The target is an NAD(P)-binding domain-containing protein from Betaproteobacteria.

Target sequence: MSGCDLLLFGATRNTGLHIARLATKRGEKIAAMVRGGSDASALKKLDVKVLEGDAFEVDDCIQAIDQTCPRRVVSLMGGKNLEGRRVCGEGNINVIRALENSAPVERFVLVTSMGCGEQFAGLNGNVKKFLGEALLAKTEAEDYLRLSGLSWTIVRPGGLNNEPATGAFCLLDAPDRNRQGYVSREDVAAAVLKILDDADYLYRATTVQCDLPIRESVDA

Starting minibinder sequence: MKTPSELFAYFMFSDDDSELYAVLSDEELQALALYFYFDGPEPPPEIREAFERVVREWNERNA

All structures and binding outcomes here are computed predictions, not laboratory measurements.

## Design 1: positions 36 and 37

The starting binder, as first incumbent, receives p.Phe36Tyr + p.Tyr37Thr in helix 3. Phe36 hydrogen-bonds backbone to backbone with target Leu160 and rests on Tyr182. Binder Tyr37 lies against target Leu131, Gly159 and Tyr182, hydrogen-bonding to the last.

Predicted affinity is lower. The variant cannot be placed reliably, but threonine probably cannot span the surface that the tyrosine covers.

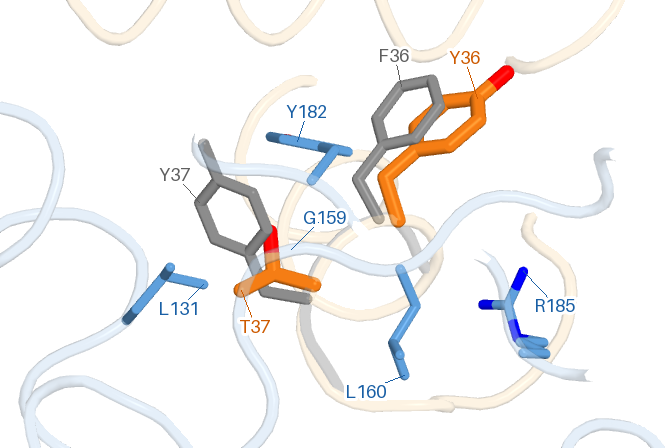
p.Phe36Tyr + p.Tyr37Thr, with old side chains gray, new ones orange, and target residues including Leu131, Leu160 and Tyr182 blue. In every panel, a dashed line is a polar contact in that particular model; only those that persist from model to model count as bonds in the text.

## Design 2: positions 8 and 37

In p.Phe8Ile + p.Tyr37Asp, the same tyrosine changes along with Phe8, a helix 1 residue that grazes target Tyr182.

Predicted affinity is far lower, and the binding geometry is uncertain. Putting a charge beside target Leu131 in place of a ring is a plausible cause, though neither mutation is tested alone.

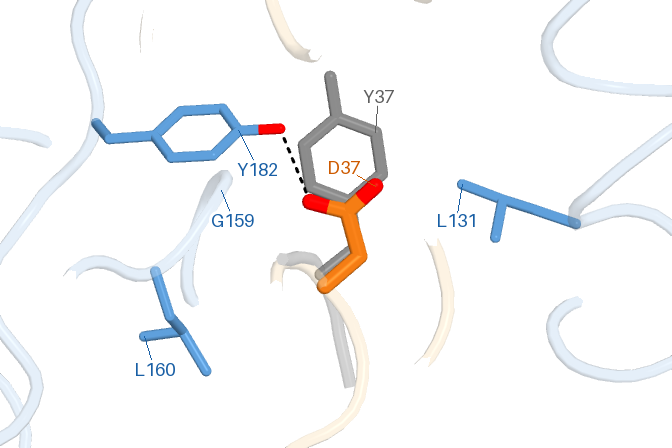
p.Tyr37Asp beside target Leu131, Gly159, Leu160 and Tyr182.

## Design 3: position 2

The mutation p.Lys2Arg alters an N-terminal loop residue with no lasting target contact.

Predicted affinity is essentially unchanged, so lysine stays. The arginine leans on target Arg215 and hydrogen-bonds to its backbone, but repulsion between their positive charges may cancel the benefit.

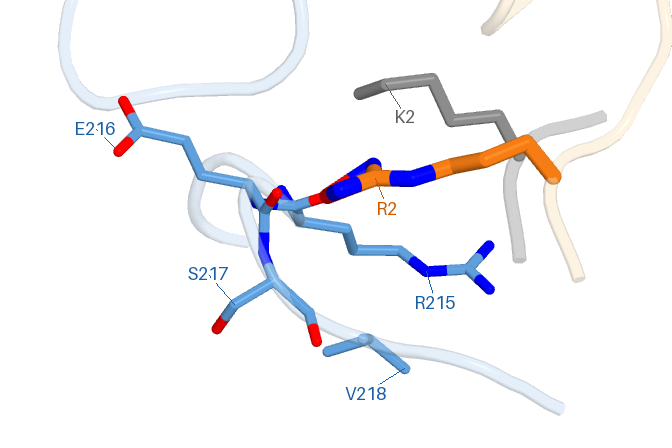
p.Lys2Arg with target Arg215 through Val218.

## Design 4: positions 30 and 34

Both sites of p.Gln30Met + p.Leu34Ala lie in helix 3. Gln30 sits against target Phe130 and hydrogen-bonds to its backbone, while Leu34 skims target Leu131 and Ala134.

The pair lowers predicted affinity and yields no dependable pose. Methionine cannot donate glutamine's hydrogen bond and alanine offers less surface, so either could contribute.

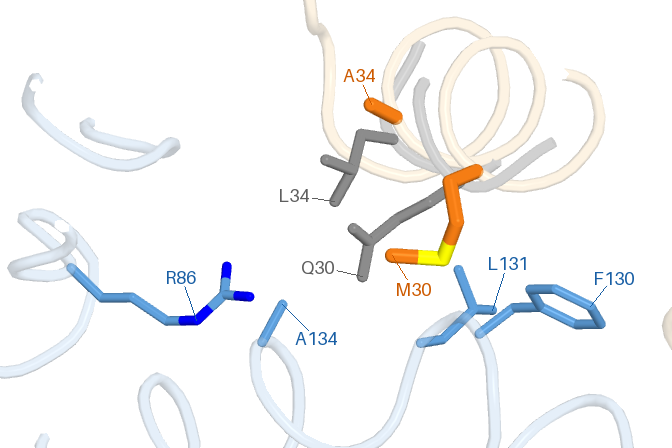
p.Gln30Met + p.Leu34Ala near target Arg86, Phe130, Leu131 and Ala134.

## Design 5: positions 33 and 34

With p.Ala33Gly + p.Leu34Asp, the lightly engaged Leu34 changes alongside its helix neighbour Ala33, which rests on target Leu131.

Predicted affinity stays about level, and neither mutation is kept. Asp34 forms a salt bridge with target Arg86, but Gly33 scarcely reaches Leu131, and binder Gln30 loses its hydrogen bond. Lost packing and glycine's weak helix propensity may offset the new charge pair.

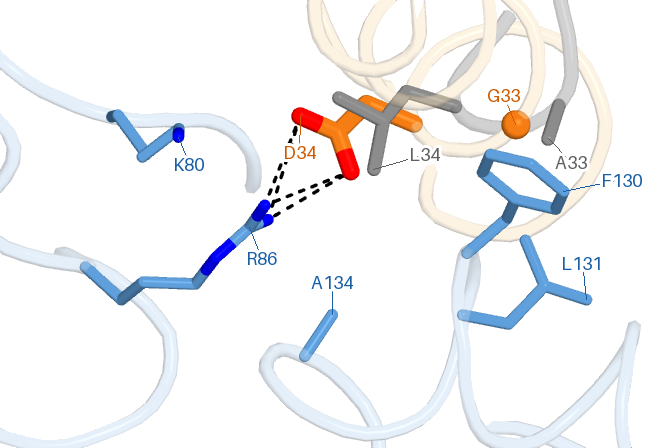
p.Ala33Gly + p.Leu34Asp facing target Lys80, Arg86 and Leu131.

## Design 6: positions 12 and 38

Next comes p.Met12Leu + p.Phe38Val. Met12, in helix 1, touches target Val127 and Phe130, and its backbone hydrogen-bonds to Asn124. Phe38, in the loop after helix 3, contacts target Ser113, Leu131, Ala134, Leu135 and Lys138.

Predicted affinity is higher, making this the incumbent. Leu12 keeps the backbone bond and meets target Asn126 and Val127. Val38 retains only target Lys138, while the backbone of binder Tyr37 gains a hydrogen bond to target Ser113. A smaller side chain may let this segment settle closer, but the two mutations' effects cannot be separated.

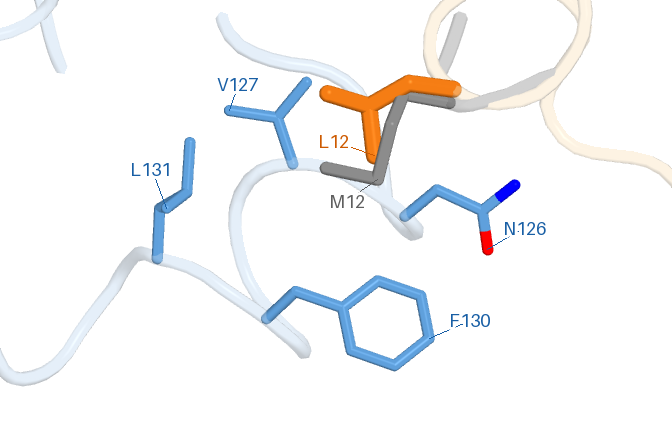
p.Met12Leu with target Asn126, Val127, Phe130 and Leu131.

## Design 7: positions 12 and 35

The pair p.Leu12Ser + p.Tyr35Trp replaces the leucine on target Asn126 and Val127 and a helix 3 tyrosine that hydrogen-bonds to target Asn162. Tyr35 also engages target Arg185 through packing and a backbone hydrogen bond.

This design has much lower predicted affinity. Ser12 makes no persistent contact, and Trp35 holds Arg185 but merely rests against Asn162. Binder Tyr21 and Asp39 also lose hydrogen bonding. Lost nonpolar bulk and the missing tyrosine hydroxyl may both matter.

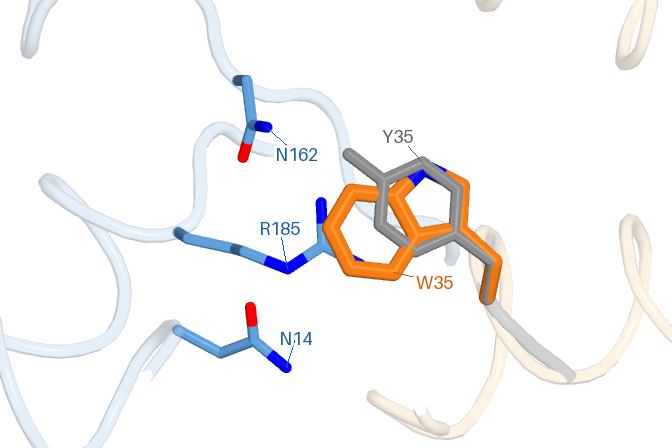
p.Tyr35Trp beside target Asn14, Asn162 and Arg185.

## Design 8: positions 5 and 39

Here the mutations are p.Ser5Val + p.Asp39Tyr. Ser5, in helix 1, touches target Tyr182 and makes a backbone hydrogen bond to it. Loop residue Asp39 nestles against target Asn14 and Leu160, hydrogen-bonds to Asn14 and Thr15, and forms a salt bridge with Arg185.

Predicted affinity drops sharply, with no trustworthy pose. A bulky, neutral tyrosine probably cannot reproduce the carboxylate's polar network, although Val5 may add to the loss.

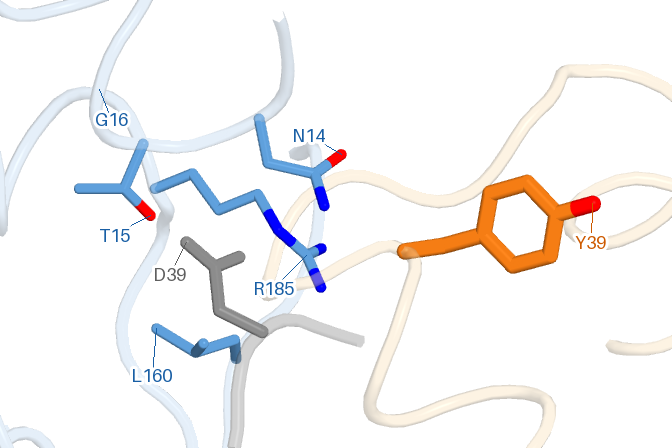
p.Asp39Tyr overlaid on the incumbent's pose, with target Asn14, Thr15, Leu160 and Arg185.

## Design 9: positions 30 and 39

In p.Gln30Trp + p.Asp39Ile, the same aspartate changes together with the glutamine bonded to the backbone of target Phe130.

The result is far lower predicted affinity and an unresolved binding mode. Isoleucine offers neither a charge for target Arg185 nor a side-chain hydrogen bond for Thr15, which again suggests a need for aspartate, though Trp30 could also interfere.

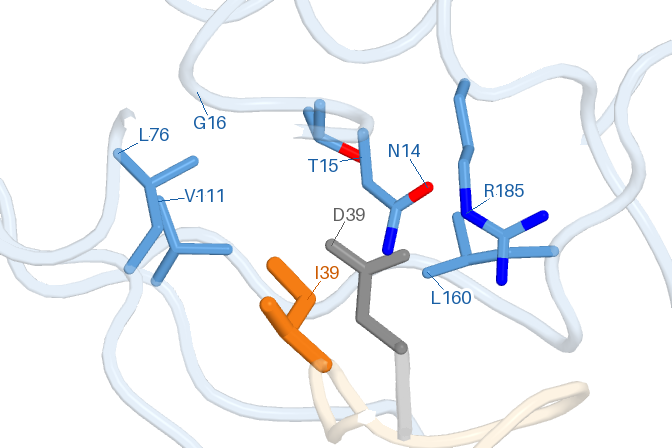
p.Asp39Ile among target Asn14, Thr15, Leu160 and Arg185.

## Design 10: position 34

On its own, p.Leu34Glu replaces the helix 3 leucine that only brushes target Phe130, Leu131 and Ala134.

Predicted affinity rises, and Glu34 joins the incumbent. It forms a salt bridge with target Arg86, and binder Val38 gains contact with target Leu131, although binder Phe13, Gln30 and Asp39 give up some hydrogen bonding. The charge pair probably outweighs those losses. Aspartate makes the same bridge without a gain in design 5, perhaps because it suits helices less well or because Gly33 accompanies it.

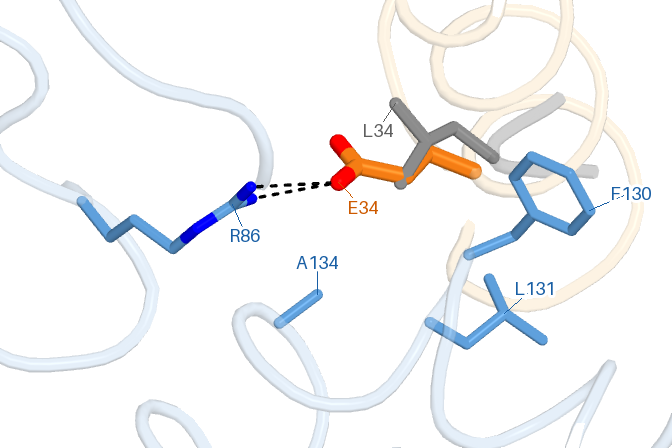
p.Leu34Glu with target Arg86, Phe130, Leu131 and Ala134.

## Design 11: positions 13 and 36

Two rings become aliphatic in p.Phe13Leu + p.Phe36Ile. Phe13 ends helix 1 against target Val127, and Phe36 lies on target Tyr182.

Predicted affinity is lower than the incumbent's. Both packing contacts disappear, while backbone hydrogen bonds link Leu13 to target Asn124 and Ile36 to target Leu160. Since the backbone remains attached, the loss probably comes from side-chain packing at one or both sites.

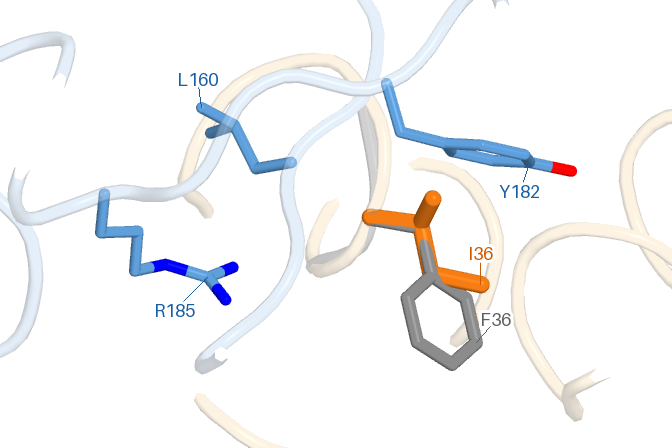
p.Phe36Ile near target Leu160, Tyr182 and Arg185.

## Design 12: positions 13 and 17

The combination p.Phe13Asn + p.Asp17Met changes the ring on target Val127 and a loop aspartate that now hardly reaches target Asn126.

With higher predicted affinity, this design becomes the incumbent. Asn13 hydrogen-bonds to target Asn124, Met17 lies across target Asn126 and Phe130, and binder Asp39 regains its bond to the backbone of target Thr15. Position 13 evidently need not be aromatic, but either the polar pairing or the added nonpolar cover could explain the gain.

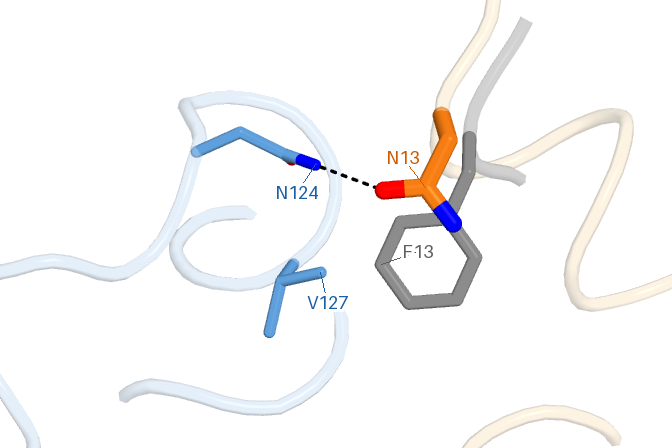
p.Phe13Asn beside target Asn124 and Val127.

## Design 13: position 21

In helix 2, p.Tyr21Leu replaces a tyrosine that hydrogen-bonds to target Lys129.

Predicted affinity falls. Leu21 finds no stable partner, and binder Tyr37 loses its hold on target Tyr182. The tyrosine's reach and hydroxyl may therefore help orient the whole binder.

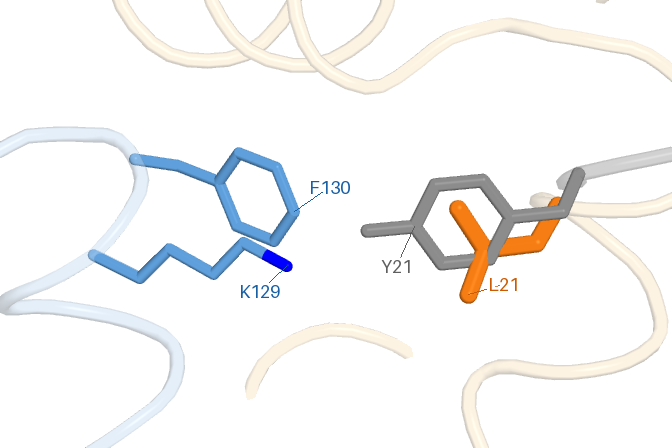
p.Tyr21Leu with target Lys129 and Phe130.

## Design 14: position 15

The mutation p.Asp15Gly removes a side chain with no regular target contact, in the loop after helix 1.

Predicted affinity is about the same, so the incumbent stands. Gly15 grazes target Asn126, to which binder Ser14 loses a backbone hydrogen bond. The aspartate appears to contribute little.

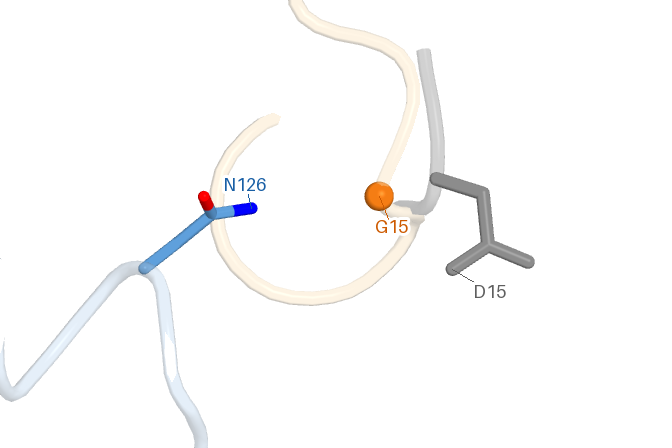
p.Asp15Gly near target Asn126.

## Design 15: positions 29 and 40

In p.Leu29Ser + p.Gly40Tyr, the helix 3 leucine rests on target Phe130, and the loop glycine's backbone hydrogen-bonds to target Asn14.

A large fall in predicted affinity follows. Ser29 still touches Phe130, Tyr40 trades the hydrogen bond for contact with target Gly78 and Gly79, and binder Val38 leaves target Leu131. Serine probably covers the ring poorly, and tyrosine may distort the loop.

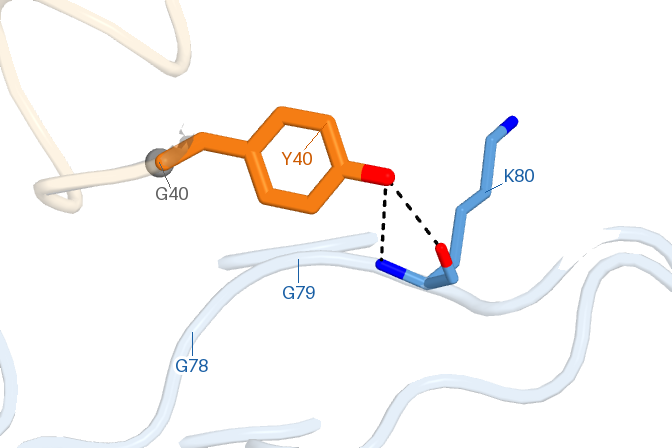
p.Gly40Tyr beside target Gly78, Gly79 and Lys80.

## Design 16: position 41

Further along that loop, p.Pro41Ile replaces a proline lying loosely by target Arg13, Asn14 and Gly79.

Predicted affinity comes out lower. Ile41 packs against Arg13, so the contacts do not explain the result; proline's rigidity may help shape the loop.

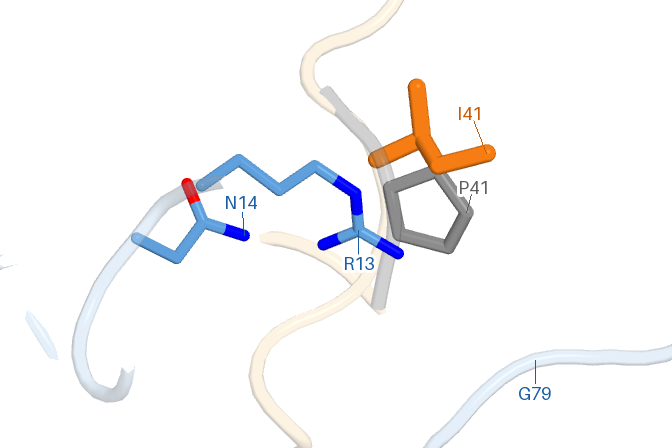
p.Pro41Ile with target Arg13, Asn14 and Gly79.

## Design 17: positions 12 and 36

The pair p.Leu12Thr + p.Phe36Val introduces beta-branched residues into two helices. Leu12 now covers target Asn126, Val127 and Phe130, with a backbone hydrogen bond to Asn126. Phe36 engages target Leu160 and Tyr182.

Predicted affinity is much lower. Thr12 keeps only the backbone bond, whereas Val36 retains its partners. As with Ser12, lost nonpolar packing is a likely cause, though beta branching could also weaken either helix.

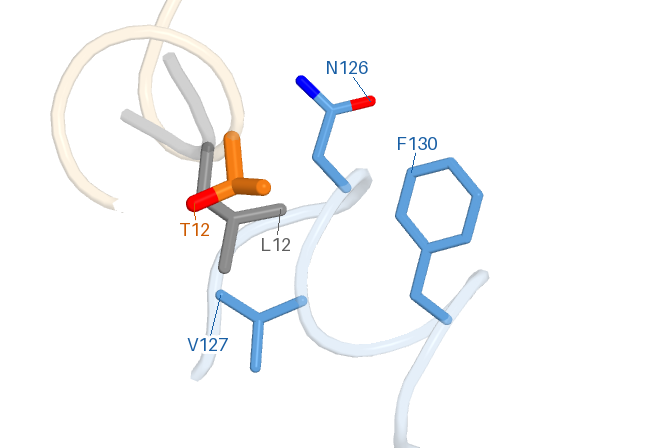
p.Leu12Thr facing target Asn126, Val127 and Phe130.

## Design 18: positions 34 and 39

With p.Glu34Val + p.Asp39Trp, neutral residues replace the acids paired with target Arg86 and Arg185, respectively.

Predicted affinity ends up far below the incumbent's, and no reliable pose emerges. Neither replacement can form a salt bridge, and tryptophan is probably too large for the aspartate's site.

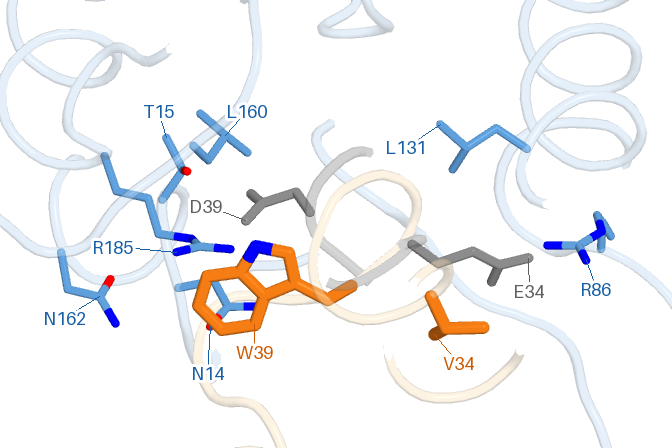
p.Glu34Val + p.Asp39Trp overlaid on the incumbent's pose, with target Asn14, Thr15, Arg86 and Arg185.

## What the predictions favor

Design 12 is the best overall, with far higher predicted affinity than the start. It carries p.Met12Leu + p.Phe13Asn + p.Asp17Met + p.Leu34Glu + p.Phe38Val.

Final sequence: MKTPSELFAYFLNSDDMSELYAVLSDEELQALAEYFYVDGPEPPPEIREAFERVVREWNERNA

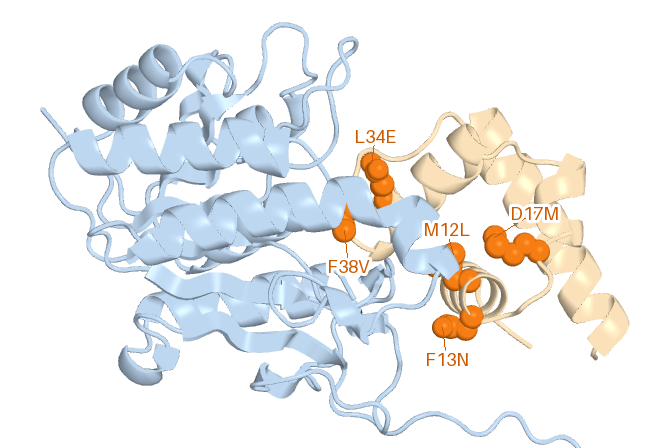
The final complex, with the target pale blue, the binder pale orange, and side chains that differ from the start as orange spheres.

The predictions favor a binder anchored by the end of helix 3 and the following loop. Asp39 serves target Asn14, Thr15 and Arg185, and Glu34 pairs with target Arg86. Between them, aromatic residues at binder positions 35 to 37 meet target Asn162, Leu160, Tyr182 and Leu131. Valine suffices at 38, with glycine at 40 and proline at 41 completing the turn.

Along target Asn124 to Phe130, the favored binder offers nonpolar Leu12, Met17 and Leu29, with hydrogen bonds from Asn13 and Tyr21. Many of these preferences rest on paired mutations, while those for Tyr21, Glu34 and Pro41 are isolated. Binder positions 2 and 15 tolerate the changes tried.

The predictions argue against small polar residues at binder positions 12, 29 and 37, aliphatic replacements at 36, bulk at 40 and, most consistently, large neutral side chains in place of Asp39.